Designing a helical minibinder against a Clostridium DUF2508 family protein

How does a small protein cover a surface that is oily in some places and charged in others? This site, on a DUF2508 family protein from Clostridium, is mostly helical and mixes aromatic and aliphatic side chains with acids and bases. A binder has to shield the nonpolar parts from water without stranding charges on either protein. Every structure and binding outcome here is computed, and none is measured.

Target sequence: MSESVITFEFTKKQLKQIKKDILEGIDKALADMEAAESFFQNTTDSKLIEVAIFYKQAAVTRYEYLLTMAKQYDISITAKDLINKNSIQAYYNI

Starting binder sequence: MEEEKELEKKLEEIISKLLDALEKAVKEKGDESLEKKVEDIKKKFEEYPESPDSPESKIFLFEILDEAFDVIVEFMMKQ

Predicted starting complex, target first:
């Protein structure tokens, strides 16, 4: 039943779903990065600042990972998405 | 391939640090409900992927991160 293998051969339907999940994940990761920035700007507690830093790093790293997956599956990504990635990496020094 | 594995390992390490920092923050606030949620997330994080090469481990890390983010949002709303 389940060959737990990352396969390079998917049905057309499976591939469409994978691409949709990646694109939706990218949109979510961008929203999470904006939420993390808002949290960082609104916190003054030293322990909450630490949470905000790792929250931002996690959201950015998830975004980078999803972009890497999109490249693997040859998913077209808009120039806007690529510009946002570069700006985010420069801002967060990642 | 190598970049993907490096990013996955980086994400796992950041999630660990995030959960530790979040645990400290909710404990200091004294919110027992959030403390329980963070404890449960940490237990899940420690129990599931015995094999970091599986596709399930990648989905699992995203699920853990989503749960942690939900706790952070709830915590922020209580501020």
């Amino acid at each position: 039943m389940s060959e737990s293998v990352i396969t390079f051969e998917f049905t057309k339907k499976q591939l469409k779903q994978i691409k949709k999940d990646i694109l939706e994940g990218i949109d979510k990761a961008l929203a999470d990065m904006e939420a993390a920035e808002s949290f960082f700007q609104n916190t003054t507690d030293s322990k909450l600042i630490e949470v905000a830093i790792f929250y931002k790093q996690a959201a950015v790293t998830r975004y980078e990972y999803l972009l890497t997956m999109a490249k693997q599956y040859d998913i077209s990504i808009t120039a806007k998405d690529l510009i946002n990635k570069n700006s985010i990496q420069a801002y967060y020094n990642i | 391939m190598e970049e993907e594995k490096e990013l996955e390992k980086k994400l796992e390490e950041i999630i660990s640090k995030l959960l530790d920092a979040l645990e400290k923050a909710v404990k200091e606030k004294g919110d027992e409900s959030l403390e329980k949620k963070v404890e449960d997330i940490k237990k899940k994080f420690e129990e599931y992927p015995e094999s970091p090469d599986s596709p399930e481990s990648k989905i699992f890390l995203f699920e853990i991160l989503d749960e942690a983010f939900d706790v952070i949002v709830e915590f922020m709303m209580k501020q």

The 79-residue binder meets the target with its first and third helices. Each round applies mutations to the baseline, the best design so far. Mutations always refer to the binder.

1. Phe62Met + Phe69Tyr. In helix 3, Phe62 rests on the target's Arg62, Tyr65 and Leu66, while Phe69 covers target Asp32, Tyr55, Ala58 and Ala59. What follows from replacing one ring with a flexible chain and adding a hydroxyl to the other? Result: The pair is predicted to be neutral, so the baseline stays. Met62 keeps target Arg62 and Tyr65, and Tyr69 keeps only Tyr55. Binder Lys58 gains contact with target Met69, which may offset some of the lost packing.

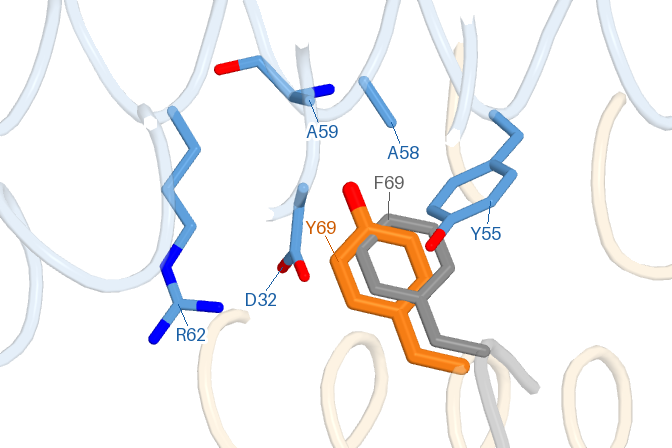
Phe69Tyr beside target Asp32, Tyr55, Ala58, Ala59 and Arg62, with the old side chain gray, the new one orange and target residues blue. In every panel, a dashed line is a polar contact in that particular model; the description keeps to bonds found in a majority of the models.

2. Glu3Gln + Glu4Ile. Near the start of helix 1, Glu3 grazes target Thr68, and Glu4 both packs against and hydrogen-bonds to target Tyr65. How does the binder fare without these two charges? Result: Predicted affinity is about the same, and neither mutation is kept. Gln3 remains peripheral. Ile4 gives up the hydrogen bond but lies against target Tyr65, Thr68 and Met69, while binder Leu65 loses target Arg62. The gains and losses may roughly cancel.

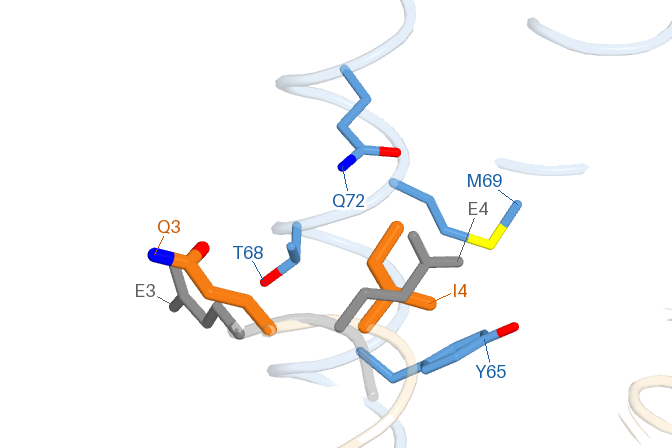
Glu4Ile and Glu3Gln with target Tyr65, Thr68, Met69 and Gln72.

3. Glu4Leu + Val73Lys. Glu4 still has its hydrogen bond and packing with target Tyr65, and Val73, in helix 3, has no lasting partner on the target. What does removing a charge on one helix and adding one on the other do? Result: Predicted affinity is higher, and this design becomes the baseline. Leu4 spreads across target Tyr65, Thr68, Met69 and Gln72, the last of which isoleucine did not reach. Lys73 forms a salt bridge with target Asp32. Leucine's fit to this largely uncharged patch, the new charge pair, or both could be responsible.

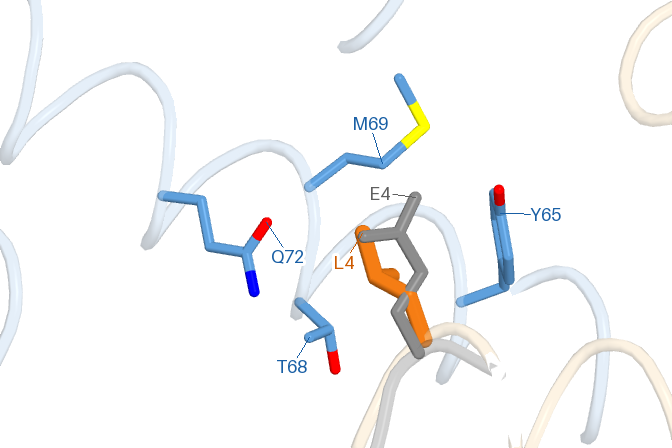
Glu4Leu with target Tyr65, Thr68, Met69 and Gln72.

4. Met1Ser + Lys58Ile. Met1, at the binder's loose end, only brushes target Gln72. Lys58, in helix 3, leans on target Tyr65. Will a small polar residue and a branched hydrocarbon serve better or worse? Result: The pair is predicted to be beneficial and joins the baseline. Ser1 still brushes Gln72 and Ile58 still packs on Tyr65, so the contacts do not explain the gain. Isoleucine may suit the aromatic ring better than a charged chain does, but its effect cannot be separated from that of Ser1.

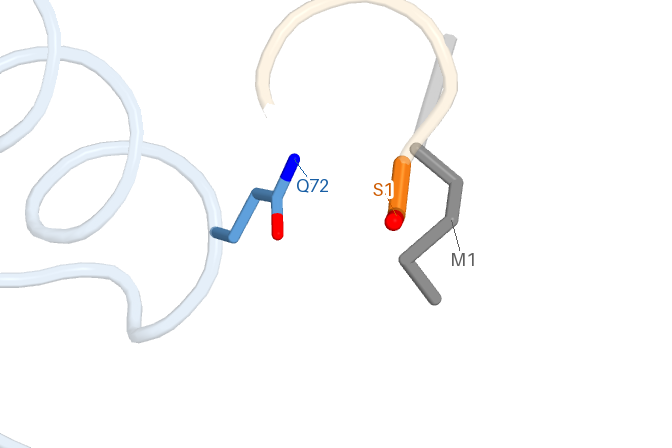
Met1Ser near target Gln72.

5. Glu8Gln + Ile14Gln. In helix 1, Glu8 just reaches target Tyr65, and Ile14 sits against target Gln57, Ala58 and Thr61. How do amides perform at these positions? Result: They are expected neither to help nor to hurt, and the baseline stands. Gln8 stays marginal, while Gln14 packs on Gln57 and Ala58 and hydrogen-bonds to Thr61. Binder Lys10 loses its salt bridge to target Glu64. The threonine hydroxyl offers a polar partner, which probably helps position 14 accommodate an amide.

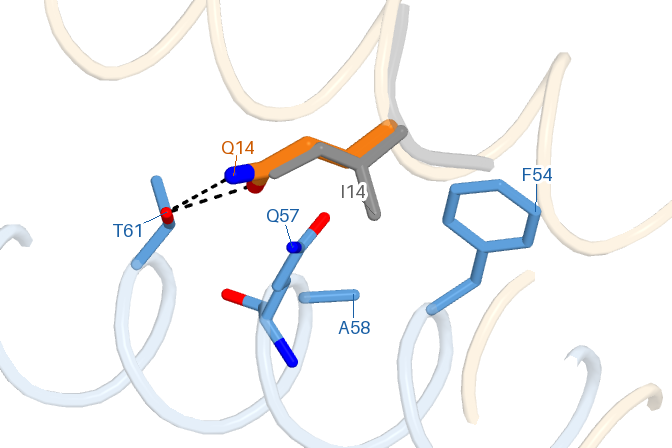
Ile14Gln with target Phe54, Gln57, Ala58 and Thr61.

6. Lys24Ala + Glu56Asp. Lys24, in helix 1, lies against target Lys47, whereas Glu56, in helix 3, makes no steady contact. Does shortening both matter? Result: Predicted affinity hardly moves, and the mutations are dropped. Ala24 still touches Lys47, and Asp56 stays clear of the target. The contact at position 24 apparently needs neither lysine's length nor its charge.

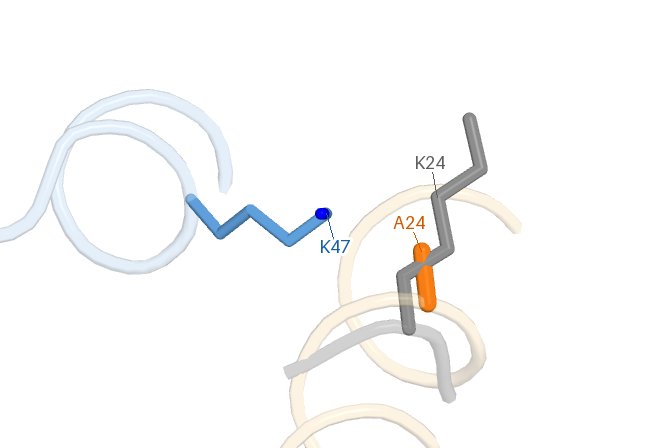
Lys24Ala next to target Lys47.

7. Glu56Asp + Ile72Val. Glu56 has no regular target partner, but Ile72, in helix 3, nestles among target Phe39, Val51 and Tyr55. What happens when each loses a carbon? Result: The change is predicted to be neutral and is not carried forward. Asp56 gains no partner and Val72 retains all of isoleucine's, although binder Ile14 loses target Thr61. This hydrophobic cluster seems to accept either branched side chain.

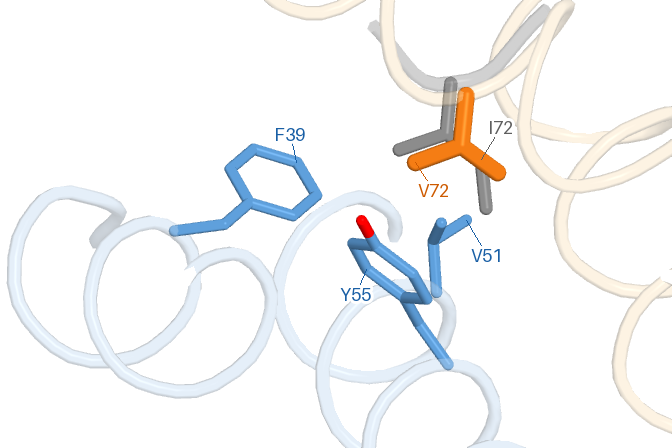
Ile72Val among target Phe39, Val51 and Tyr55.

8. Leu7Gln + Lys24Glu. Leu7, in helix 1, packs against target Glu64 and Tyr65, and Lys24 adjoins target Lys47. What is the effect of a polar substitution together with a charge reversal? Result: Predicted affinity is essentially unchanged, leaving the baseline in place. Gln7 keeps Tyr65 and hydrogen-bonds to target Thr68. Glu24 forms a salt bridge with Lys47, but it sits near target Glu50, and binder Glu28 loses its own bridge to Lys47. The reversal seems to relocate a charge pair without adding one.

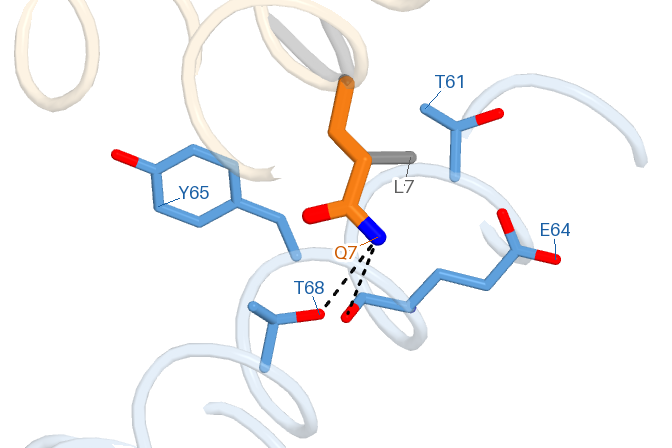
Leu7Gln with target Thr61, Glu64, Tyr65 and Thr68.

9. Glu3Ala + Phe69Tyr. In the present baseline Glu3 packs on target Thr68, and Phe69 spans target Asp32, Tyr55, Ala58 and Ala59. How does tyrosine fare here alongside a trimmed position 3? Result: Little change in affinity is predicted, and neither mutation is retained. Ala3 scarcely reaches Thr68. Tyr69 contacts target Ala35 and Tyr55, and binder Lys73 loses its bridge to Asp32. New packing elsewhere, including binder Leu18 on target Val51 and binder Leu65 on Tyr55, may compensate.

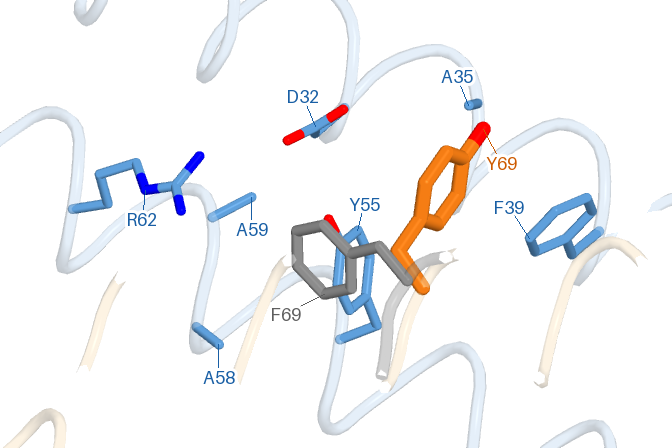
Phe69Tyr with target Asp32, Ala35, Phe39, Tyr55, Ala58, Ala59 and Arg62.

10. Ile58Val + Glu63Ala. Ile58 rests on target Tyr65, while Glu63, also in helix 3, has no stable contact. What do smaller side chains do here? Result: They are predicted to be neutral, so the baseline is kept. Val58 still meets Tyr65, Ala63 remains off the interface, and binder Lys24 picks up a salt bridge with target Glu50. A short branched hydrocarbon appears sufficient against this ring.

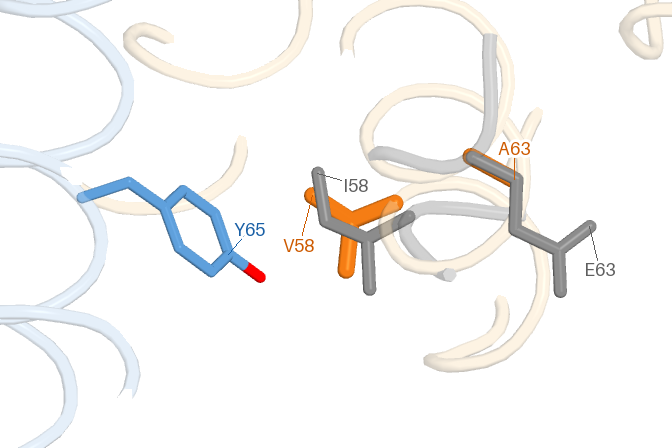
Ile58Val and Glu63Ala, shown with target Tyr65.

11. Ile14Asn + Leu65Ala. Ile14 touches target Gln57, Ala58 and Thr61, and Leu65, in helix 3, packs on target Ala58 and Arg62. How does the middle of the interface respond to less hydrocarbon? Result: Predicted affinity stays roughly level, and the baseline does not change. Ala65 only grazes Arg62. Asn14 packs on Gln57 and Ala58 and hydrogen-bonds to Thr61 and the Gln57 backbone. As with glutamine, satisfying the amide's polar groups may make up for lost nonpolar surface.

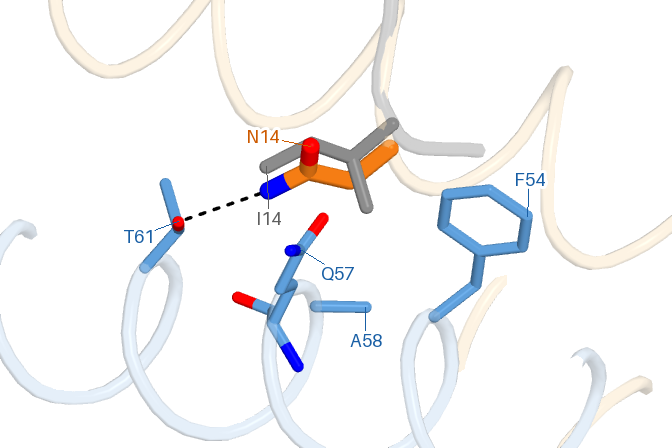
Ile14Asn with target Phe54, Gln57, Ala58 and Thr61.

12. Glu8Lys + Phe62Leu. Glu8 lies at the fringe of target Tyr65, and Phe62 covers target Arg62, Tyr65 and Leu66. What comes of reversing the charge and swapping the ring for a branched chain? Result: The pair is predicted to be deleterious and is discarded. Lys8 packs on Tyr65, but Leu62 keeps only Leu66, and binder Leu11 and Leu65 both lose target Ala58. A new salt bridge from binder Lys29 to target Asp45 evidently falls short of compensating. Methionine at 62 held Arg62 and Tyr65 in a neutral round, so losing them is a plausible cause, though Lys8 may contribute.

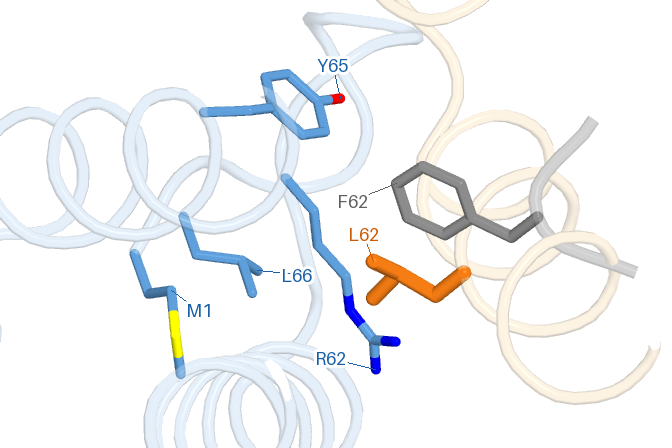
Phe62Leu with target Met1, Arg62, Tyr65 and Leu66.

13. Ile72Val + Lys73Arg. Ile72 contacts target Phe39, Val51 and Tyr55, and Lys73 pairs with target Asp32. What does a smaller hydrophobe beside a larger base do? Result: No real shift in affinity is predicted, and the pair is set aside. Val72 keeps the same neighbors. Arg73 preserves the salt bridge and also packs on Phe39. Both mutations conserve the original chemistry, which probably explains the similar outcome.

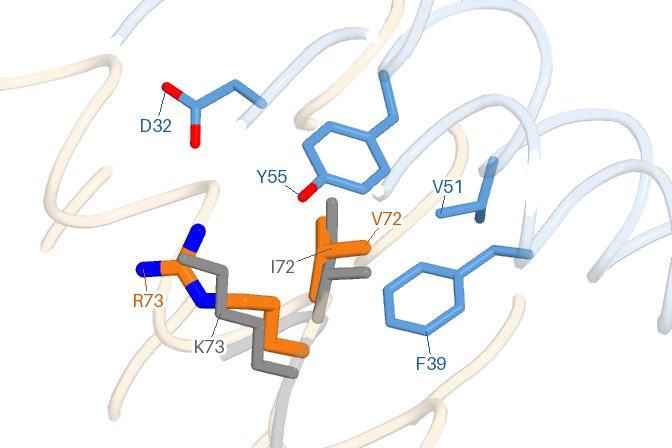
Ile72Val and Lys73Arg with target Asp32, Phe39, Val51 and Tyr55.

14. Leu4Met + Met76His. Leu4 lies across target Tyr65, Thr68, Met69 and Gln72, and Met76, late in helix 3, touches target Phe39. How do an unbranched chain and a polar ring compare? Result: This combination is predicted to be neutral, so the baseline holds. Met4 keeps the same partners except Gln72, and His76 still packs on Phe39. The Gln72 contact therefore looks dispensable, and is unlikely to explain round 3 by itself.

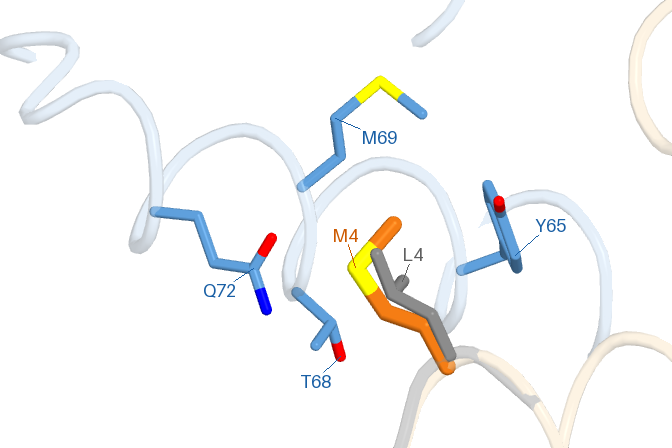
Leu4Met with target Tyr65, Thr68, Met69 and Gln72.

15. Leu65Ala + Ile72Val. Leu65 meets target Ala58 and Arg62, and Ile72 meets target Phe39, Val51 and Tyr55. What happens when helix 3 loses bulk at both positions? Result: Predicted affinity is comparable to that of the baseline, which remains. Ala65 makes only slight contact with Arg62, Val72 holds its cluster, and binder Met76 gains target Val51. Alanine at 65 has now been tolerated with different companion mutations, suggesting that leucine's bulk is not essential.

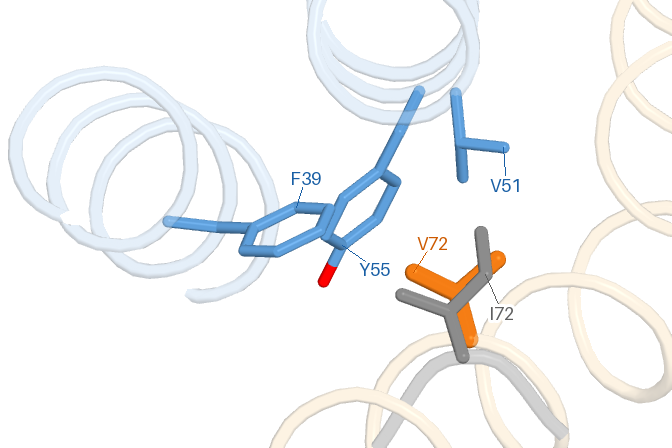
Ile72Val against target Phe39, Val51 and Tyr55.

16. Ala21Val + Ala25Val. In helix 1, Ala21 faces target Glu50, Val51 and Phe54, while Ala25 is barely within reach of target Lys47, Leu48 and Val51. What does added bulk do? Result: It is expected to make little difference and is not adopted. Val21 keeps its partners, and Val25 now packs against the residues that alanine only brushed. However, binder Ile14 loses target Thr61, Leu18 loses target Tyr55, and Lys10 loses its bridge to target Glu64. Closer packing here may be offset further along the helix.

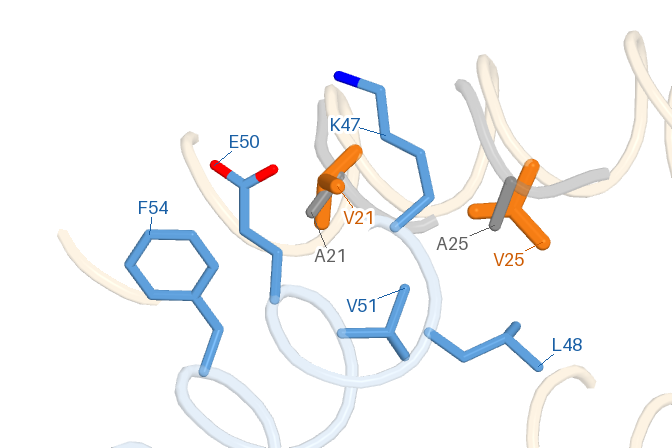
Ala21Val and Ala25Val with target Lys47, Leu48, Glu50, Val51 and Phe54.

17. Glu28Leu + Lys73Ala. Glu28, in helix 1, packs and forms a salt bridge with target Lys47, but also lies near the like charge of target Asp45. Lys73 pairs with target Asp32. What follows from removing both charges? Result: The pair is predicted to be neutral, and the baseline is unchanged. Leu28 still packs on Lys47, while Ala73 has no steady contact. Relief of the repulsion from Asp45 may offset the lost bridges, or these bridges may simply be worth little. That tilts the reading of round 3 toward Leu4, without proving it.

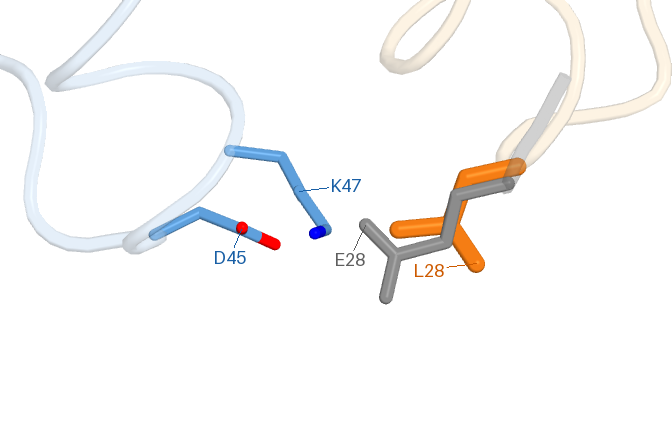
Glu28Leu with target Asp45 and Lys47.

The best design overall comes from round 4. It carries Met1Ser + Glu4Leu + Lys58Ile + Val73Lys and has a confidently modelled interface, with higher predicted affinity than the start.

Final binder sequence: SEELKELEKKLEEIISKLLDALEKAVKEKGDESLEKKVEDIKKKFEEYPESPDSPESIIFLFEILDEAFDVIKEFMMKQ

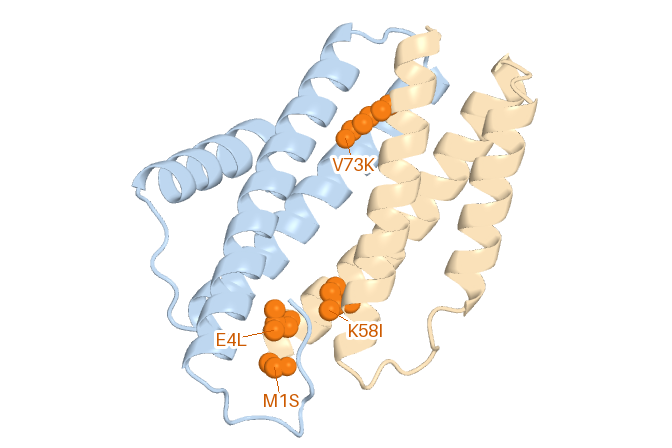
The whole final complex, with the target pale blue, the binder pale orange and side chains that differ from the start as orange spheres.

What does this target want from a binder? The predictions favor nonpolar cover around target Tyr65: leucine or methionine at binder position 4, isoleucine or valine at 58, and phenylalanine or methionine at 62. Both predicted gains include replacing a charged residue beside that tyrosine with a hydrophobic one. Each came with a second mutation, however, and the pair containing Ile4 was neutral.

The rest of the modelled core rests on binder Leu11 against target Ala58 and Thr61, Leu18 against Phe54 and Tyr55, and Leu22 against Val51, none of which was varied. It also uses an aromatic ring at binder position 69 against target Tyr55, and isoleucine or valine at 72 against target Phe39, Val51 and Tyr55. Amides are tolerated at binder positions 7 and 14, where they find hydrogen-bond partners, as is alanine at 65.

Among the charges, binder Asp66 pairs with target Lys28 and Arg62 but was not tested, and lysine or arginine at 73 suits target Asp32 without appearing essential. The predictions offer little reason to add salt bridges at the rim or bulk at positions 21 and 25. They disfavor Glu8Lys + Phe62Leu, which suggests avoiding a side chain at binder position 62 that loses touch with target Arg62 and Tyr65.